Substitutions in a nanobody against a Cytophagales peptidyl-prolyl cis-trans isomerase

The target is a peptidyl-prolyl cis-trans isomerase from Cytophagales, or possibly one domain of it.

Target sequence: MSSTCSPEKDQVVTLTTKFGNMKLILFDDTPLHKENFIKLVENGTYDGTIFHRVIKGFMIQGGDPFTKDPSKDPREYGTGGPGYTIPAEIKDNHPHRKGAVAAARLGDGMNPKRESSGSQFYIVEKDNGANHLDGQYTVFGQIIDGFDVIDSVAAQKTQYPDRPVEKIVVNFKVEQISKEKITEEYGYNYPEVKEEEKK

Starting nanobody, numbered sequentially like the target: QVQLQESGGGLVQAGGSLRLSCAASGRIFKYFKLGWFRQAPGTEREFVAAIHSFNDKIYYADSVKGRFTISIDKAKNTVYLQMNSLKPEDTAVYYCAADNRLQGWRPEFYWGQGTQVTVSS

Backbone model:
């Protein structure tokens, strides 16, 4: 007779673009960023925003509510947010690997506490990661599916300052999925999810 | 901080050429974008050209495309603007600019003091 553990669930966010879908999970040890990201998905803040800053060999960046506001000039893209910041949750165990989801922020001169934008985030595209950002930005999630979509977005033609010539609109959806299914379907390994076997 | 030193401006006849240089010094990250802006009297400062030091991505304003060439010597942290087929409308003060484009925030620009380019008919 097999024994079973109760399945635990996690939130999976699907980002839908004209290039396909990406799926991500958010880390439990960055709870302020996780809770805030889910809130902005569920309340509609993120829906219809664009990837407004795209640098091949580095990352793709979105989550600015100004990018869907028809009263805003494109020169203002990247300056918006929800009117608040989030305290840093910078963790040594979350390096900027490919597909890492990290929070944008103002630079150190204006932001010595390295507080995060309340909404703007970037997804690392560089295959070997963006190691130069480690220890300086909060990494709060990981792409688990649709890595080719990251590369497709990053490859788009850009105009100064790194803005895609054709807008790349993103829509967001959250689902609850068991951690077992996430591991089986996407290969993501959760820390410490298994009890030691009996003797 | 980044400090920027422009050189190479001057007076030139229409159809002629000039080469501008901008040496960046101080705290320099290999991930900076370096570029040029210009401002004629009574106008707003406008973008001319830029190059990412990281991936060599280059941008040009439409008004200079095909005539101006930006390049970088990464070992010297120096950006060059080769200006060919100059026109009187290229007359302006040319400013070197630098920002760190490989960071997770909007750009923060560092500016040089400018160099005058005058193109005579």
């Amino acid at each position: 007779m097999s024994s079973t553990c109760s399945p635990e669930k996690d939130q999976v966010v699907t980002l839908t673009t004209k290039f396909g879908n990406m799926k991500l999970i958010l880390f439990d040890d960055t709870p302020l960023h996780k809770e805030n990201f889910i809130k902005l998905v569920e309340n509609g803040t993120y829906d219809g925003t664009i990837f407004h800053r795209v640098i091949k060999g580095f990352m793709i960046q979105g989550g600015d509510p100004f990018t869907k506001d028809p009263s805003k000039d494109p020169r203002e893209y990247g300056t918006g947010g929800p009117g608040y910041t989030i305290p840093a949750e910078i963790k040594d165990n979350h390096p900027h690997r490919k597909g890492a989801v990290a929070a944008a922020r103002l630079g150190d001169g204006m932001n010595p506490k390295r507080e995060s934008s309340g909404s703007q985030f970037y997804i690392v595209e560089k295959d070997n990661g963006a190691n130069h950002l480690d220890g300086q930005y909060t990494v709060f999630g990981q792409i688990i599916d649709g890595f080719d979509v990251i590369d497709s977005v990053a490859a788009q033609k850009t105009q100064y300052p790194d803005r895609p010539v054709e807008k790349i609109v993103v829509n967001f959806k959250v689902e609850q999925i068991s951690k077992e299914k996430i591991t089986e379907e996407y290969g993501y390994n959760y820390p410490e999810v298994k009890e030691e076997e009996k003797k | 901080q980044v400090q920027l030193q422009e050189s190479g401006g001057g007076l030139v006849q229409a159809g002629g050429s000039l080469r501008l240089s901008c040496a960046a010094s101080g705290r320099i990250f290999k991930y900076f974008k370096l570029g040029w802006f210009r401002q004629a009297p009574g106008t707003e400062r406008e973008f001319v050209a830029a190059i990412h030091s990281f991936n060599d991505k280059i941008y040009y304003a439409d008004s200079v495309k095909g005539r101006f060439t930006i390049s970088i010597d990464k070992a010297k942290n120096t950006v060059y603007l080769q200006m060919n087929s100059l026109k009187p409308e290229d007359t302006a003060v040319y400013y070197c600019a630098a920002d760190n484009r490989l960071q997770g925030w909007r750009p923060e620009f560092y500016w040089g003091q400018g160099t005058q380019v005058t193109v005579s008919s």

Every structure and outcome here is a computed prediction rather than a laboratory measurement.

The first variant makes two substitutions in the nanobody's CDR3, R101K and G104M. Once they are in the sequence, predicted affinity is higher. Lysine at 101 leaves a positive charge near the target's R53, as arginine did. Glycine at 104 offered only a backbone hydrogen bond to the target's R105, whereas methionine packs against the target's F58, M59, A104, Y122 and Y137, and its backbone bonds to Q61. Binder residues L102 and W105 also gain hydrogen bonds, to the target's Y137 and G78 respectively. Filling a largely hydrophobic pocket is the likeliest source of the gain, though neither substitution is tested alone. Both are carried forward.

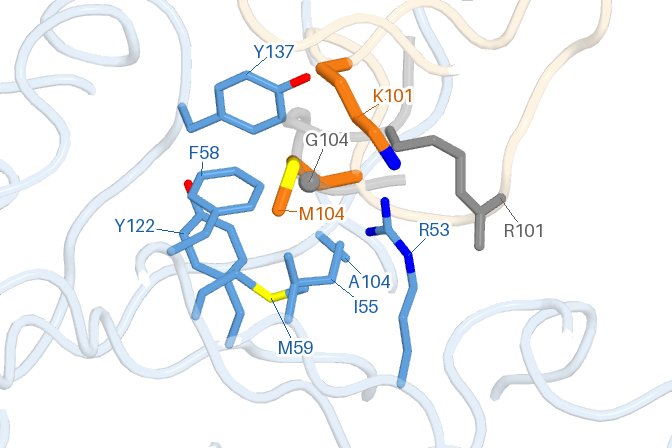
G104M and R101K near the target's R53, F58, M59 and Y122, with old side chains in gray, new ones in orange and target residues in blue. Here and below, any dashes link polar atoms that lie close in one sampled model; the text counts only contacts that most of the models share.

Next comes K101L, and the verdict is a predicted gain. Lysine held its charge close to the like charge of the target's R53. Leucine is neutral, packs against the target's I55, and makes a backbone hydrogen bond to R53. The benefit probably comes from trading a repulsion for a hydrophobic contact, and L101 joins the best design so far.

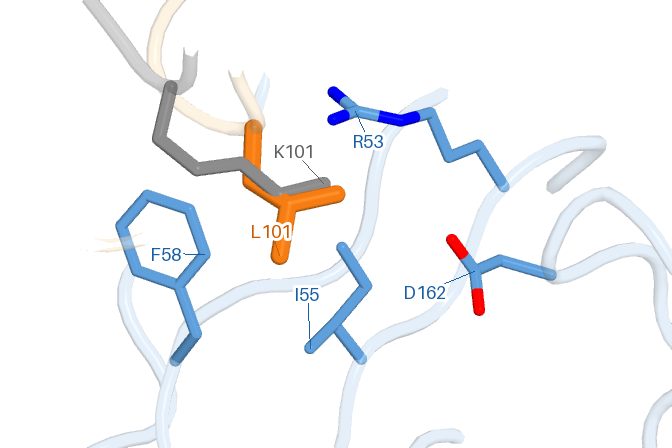
K101L beside the target's R53, I55 and F58.

What Y59S and L101P do together to predicted binding is weaken it greatly. The variant has no reliable pose, so only the old contacts can guide an explanation. Y59, in the binder's CDR2, hydrogen-bonds to the target's T158 and D162 and lies against Q159 and Y160. Serine keeps a hydroxyl but lacks the ring and its reach. Proline at 101 restricts the CDR3 backbone where leucine was engaging the target's R53 and I55. Either change could be responsible, and both are dropped.

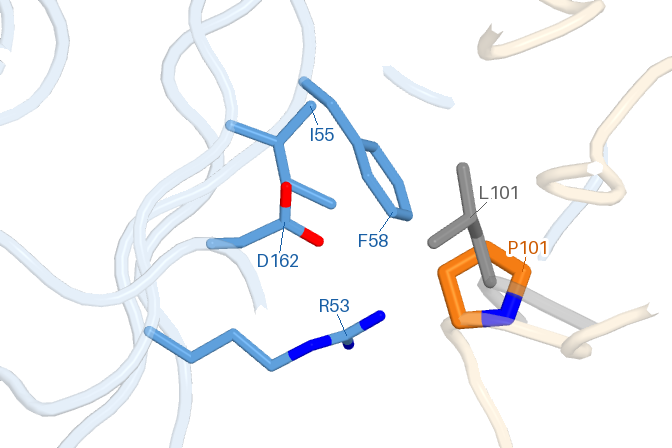
L101P with the target's R53, I55 and F58.

With Y31H in CDR1 and Y59L in CDR2, expected affinity is far lower, and again the nanobody cannot be placed with confidence. The binder's Y31 was resting against the target's F58 and H132 and hydrogen-bonding to K126, a reach the shorter histidine may not match. Leucine at 59 stays hydrophobic but has no hydroxyl for the target's T158 and D162. Both variants that replace Y59 fare badly, which suggests that it matters, although each carries a second substitution. The two tyrosines stay.

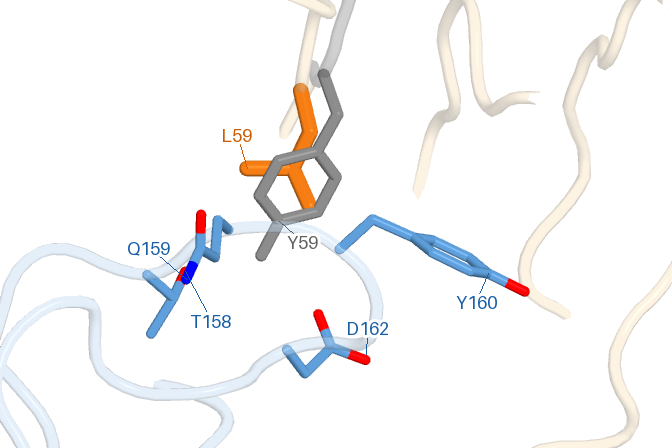
Y59L beside the target's T158, Q159, Y160 and D162.

The next variant pairs W105G with R106N in CDR3, and the result is a predicted loss. The binder's tryptophan spread across the target's T79, T85, R105, L106 and S117 and hydrogen-bonded to the backbone of G80. Glycine makes only a backbone bond to the target's R105. Asparagine at 106 still touches the target's L106 but no longer T79. Along the loop, binder L101 loses its packing, L102 loses its backbone bond, and M104 trades its bond to the target's Q61 for one to Y137. Removing the large ring plausibly unsettles all of CDR3, though the pair does not isolate that effect. The variant is discarded.

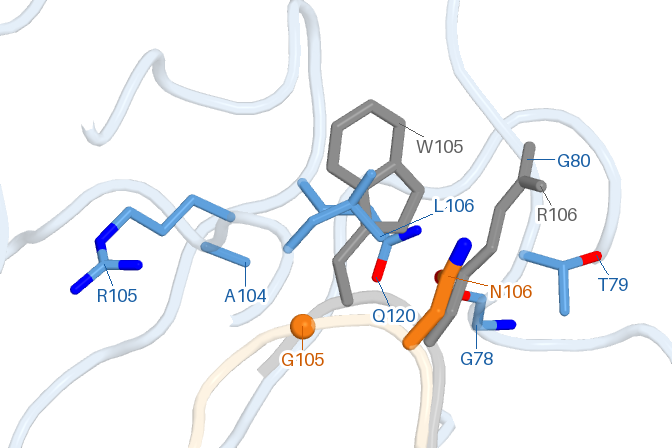
W105G and R106N near the target's T79, G80, R105 and L106.

R106K on its own leaves modelled binding about as it is. Lysine lies against the target's T79 and L106 just as arginine does, so arginine's guanidinium group seems to add little here. The best design so far keeps R106.

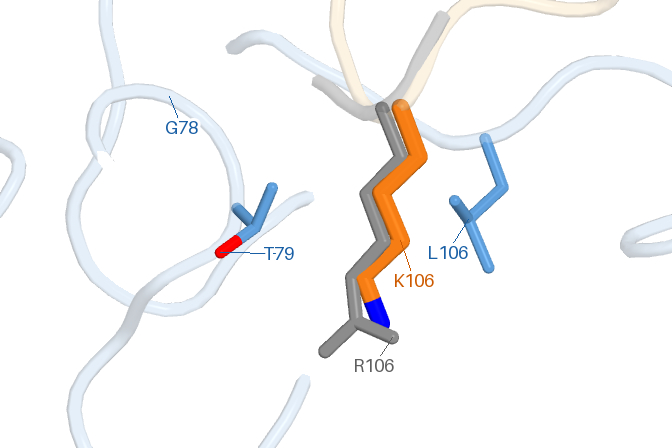
R106K next to the target's G78, T79 and L106.

Once H52R in CDR2 and M104V in CDR3 are in the sequence, predicted affinity is much lower, and no trustworthy pose remains. The binder's H52 had a hydrogen bond to the target's D162, and arginine needs more room to serve the same partner. The binder's M104 reached into the pocket lined by the target's F58, M59, A104, Y122, L133 and Y137. Valine is also hydrophobic, but it is short and branches next to the backbone, so it may leave that space unfilled. The pair does not show how the damage divides, and neither substitution is kept.

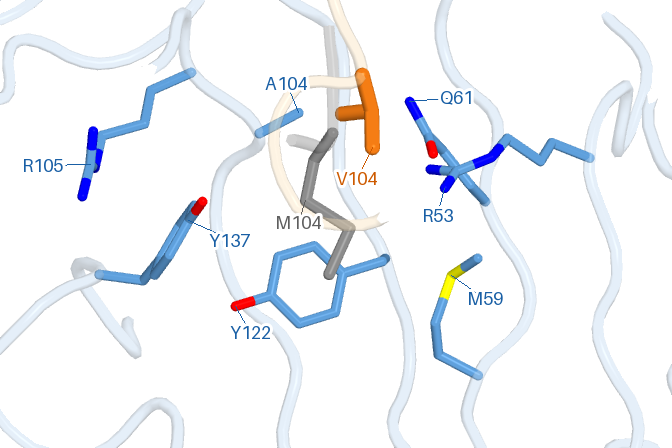
M104V among the target's M59, Q61, A104, Y122 and Y137.

For L102Y, the computed verdict is a loss. Leucine at this CDR3 position packs against the target's F58, H132 and L133. Tyrosine retains the last two and the backbone bond to Y137, but loses F58. Elsewhere, binder K33 comes away from the target's Y160, and binder L101 from I55. The larger ring may be hard to accommodate without shifting the nanobody, and leucine stays in place.

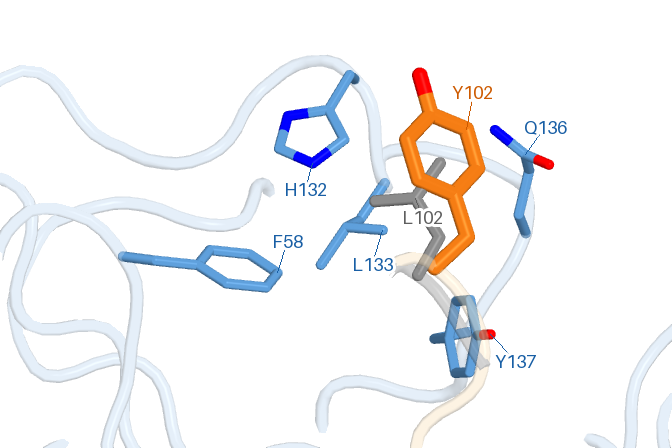
L102Y near the target's F58, H132, L133 and Y137.

The combined effect of N55H and L101F is to weaken predicted binding. In the binder's CDR2, N55 hydrogen-bonds to the backbone of the target's K56, and histidine gives that up to lean on I55. Phenylalanine at 101 also touches the target's I55 but lacks leucine's backbone bond to R53. Binder M104 gains a backbone bond to the target's R105, while binder F54 loses contact with I55. Crowding around that isoleucine and the lost hydrogen bonds are both possible causes. Neither substitution goes forward.

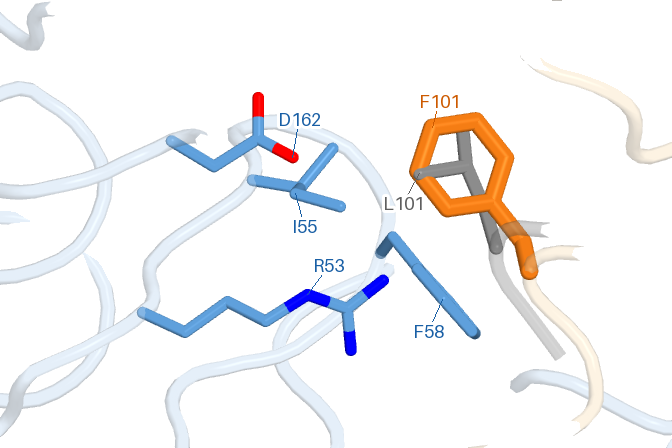
L101F beside the target's R53, I55 and F58.

With K33R in CDR1, affinity is predicted to be higher. Lysine already packs against the target's Y160 and forms a salt bridge with D162. Arginine preserves both and extends the packing to P161. Its broad, flat end probably covers this patch better while still supplying the positive charge that suits the aspartate. R33 becomes part of the best design so far.

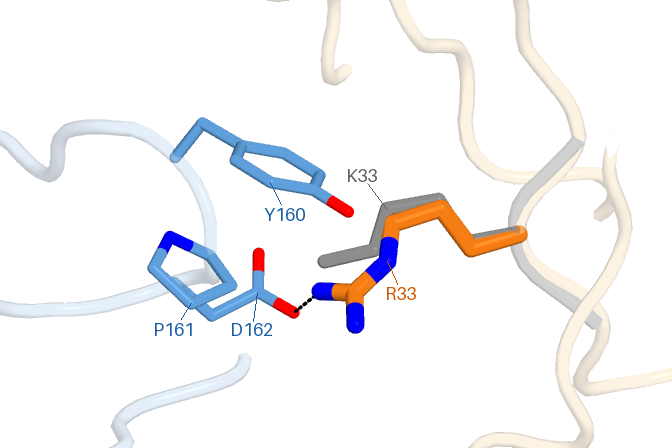
K33R against the target's Y160, P161 and D162.

Next, L102S and R106N are made together in CDR3, and the verdict is a predicted gain. Serine gives up leucine's packing against the target's F58 and L133, but hydrogen-bonds to H132 and keeps the backbone bond to Y137. Asparagine loses a hydrogen bond that arginine was by now making to the backbone of the target's T79, yet stays against T79 and L106. Binder Q103 also settles against the target's G107. A small polar residue may suit position 102, which would fit the poorer result with tyrosine, but the credit cannot be assigned to either substitution. R106N has now appeared in both a loss and a gain, so its earlier company with W105G looks more significant. Both substitutions are carried forward.

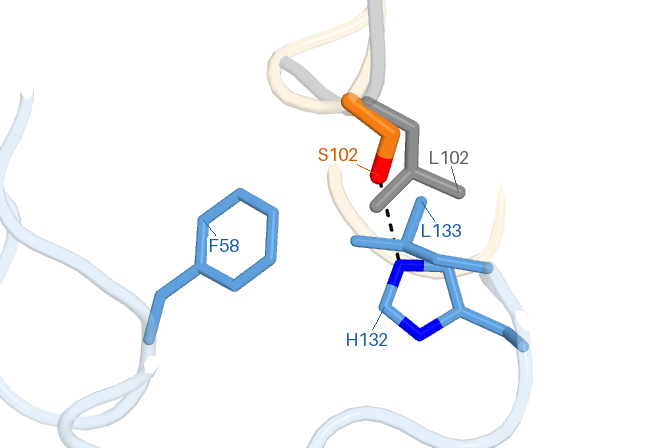
L102S near the target's F58, H132 and L133.

What F32Y in CDR1 and D56G in CDR2 do to expected binding is leave it essentially unchanged. Neither position makes lasting contact with the target before or after. The binder's F54 picks up a contact with the target's G57, without evident benefit, and the pair is not adopted.

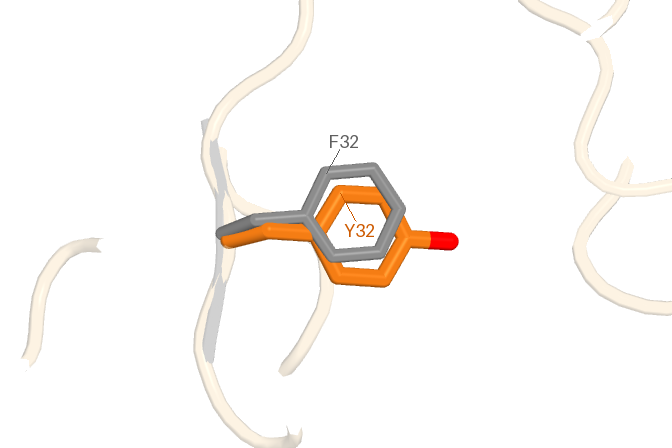
F32Y, with no target residue close enough to be drawn.

Once R33I is in the sequence, predicted affinity is lower. Isoleucine still touches the target's Y160, but the contact with P161 and the salt bridge to D162 are gone. Lysine, arginine and isoleucine all reach Y160, so the differences among them probably come from charge and additional coverage, and arginine offers both. R33 is retained.

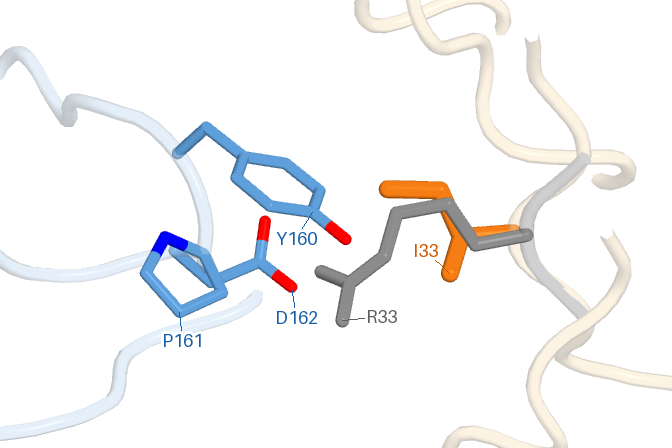
R33I with the target's Y160, P161 and D162.

H52R and K57L, both in CDR2, come out as a predicted loss. Arginine at 52 replaces histidine's hydrogen bond to the target's D162 with a salt bridge and packs against I55. Position 57 only grazes the target's T158, whether it is lysine or leucine. Meanwhile binder Y59 stops packing against the target's D162, and binder K30 leaves H132. The new contacts look attractive and do not by themselves explain the result. With binder R33 and Y59 already engaging that aspartate, another long, charged side chain may crowd them. H52R has fared poorly in both of its pairings, though it is never tested alone, and both substitutions are set aside.

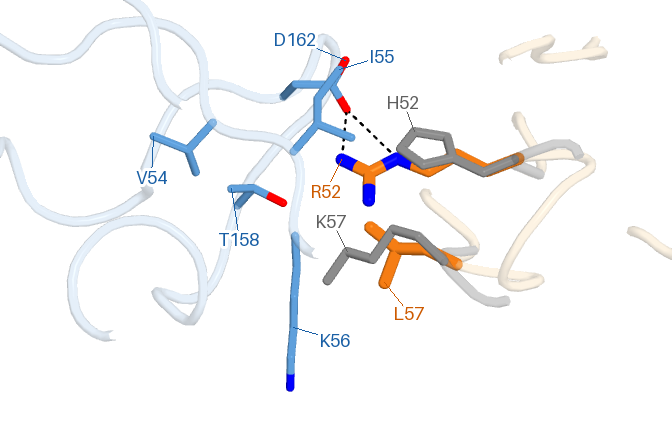
H52R and K57L near the target's I55, K56, T158 and D162.

L34I, in CDR1, leaves modelled binding about the same. Neither leucine nor its isomer has a persistent contact with the target, so a small change of shape here would be expected to matter little. L34 stays.

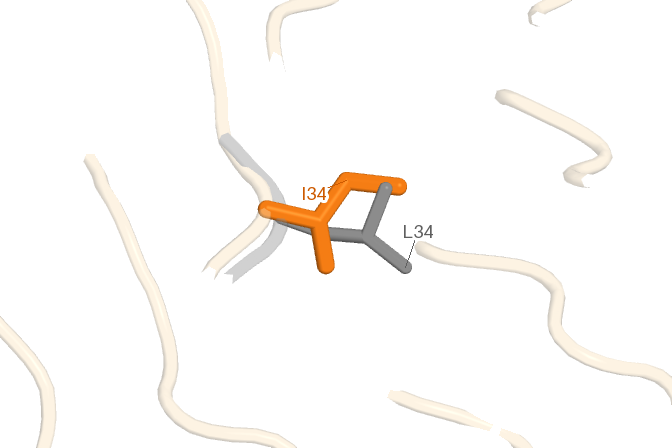
L34I, with no target residue near enough to be shown.

The best design overall carries K33R, R101L, L102S, G104M and R106N. It is predicted to bind far better than the starting nanobody, and its interface is modelled with confidence.

Final sequence: QVQLQESGGGLVQAGGSLRLSCAASGRIFKYFRLGWFRQAPGTEREFVAAIHSFNDKIYYADSVKGRFTISIDKAKNTVYLQMNSLKPEDTAVYYCAADNLSQMWNPEFYWGQGTQVTVSS

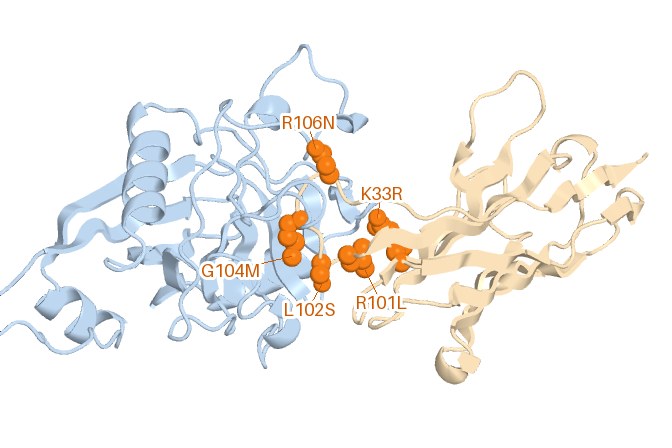
The final complex, with the target in pale blue, the binder in pale orange and the side chains that differ from the start as orange spheres.

Against this target, the predictions favor a CDR3 that fills hydrophobic space with well-fitted side chains. They support a long, flexible methionine at binder position 104 for the pocket around the target's F58, M59 and Y122, and a broad tryptophan at 105 across the target's T79, R105 and L106. At binder position 101 they prefer neutral leucine, which meets the target's I55 without placing a positive charge beside R53. Serine at binder position 102, bonding to the target's H132, is favored together with asparagine at 106, a position that also accepts lysine in place of arginine.

The other main anchor is the target's loop from T158 to D162. Here the predictions favor arginine at binder position 33, tyrosine at 59 and histidine at 52, all engaging the target's D162, while framework residues F37 and F47 lie against the target's Y160. They also support keeping binder Y31 and N55 for their hydrogen bonds to the target's K126 and K56.

The predictions argue against a bulky ring at binder position 102 and against losing the charge at 33. Less certainly, since these were tried only in pairs, they disfavor shrinking 59, 104 or 105, placing proline or phenylalanine at 101, and adding an arginine at 52. The substitutions tried away from the target, at binder positions 32, 34 and 56, bring no predicted benefit.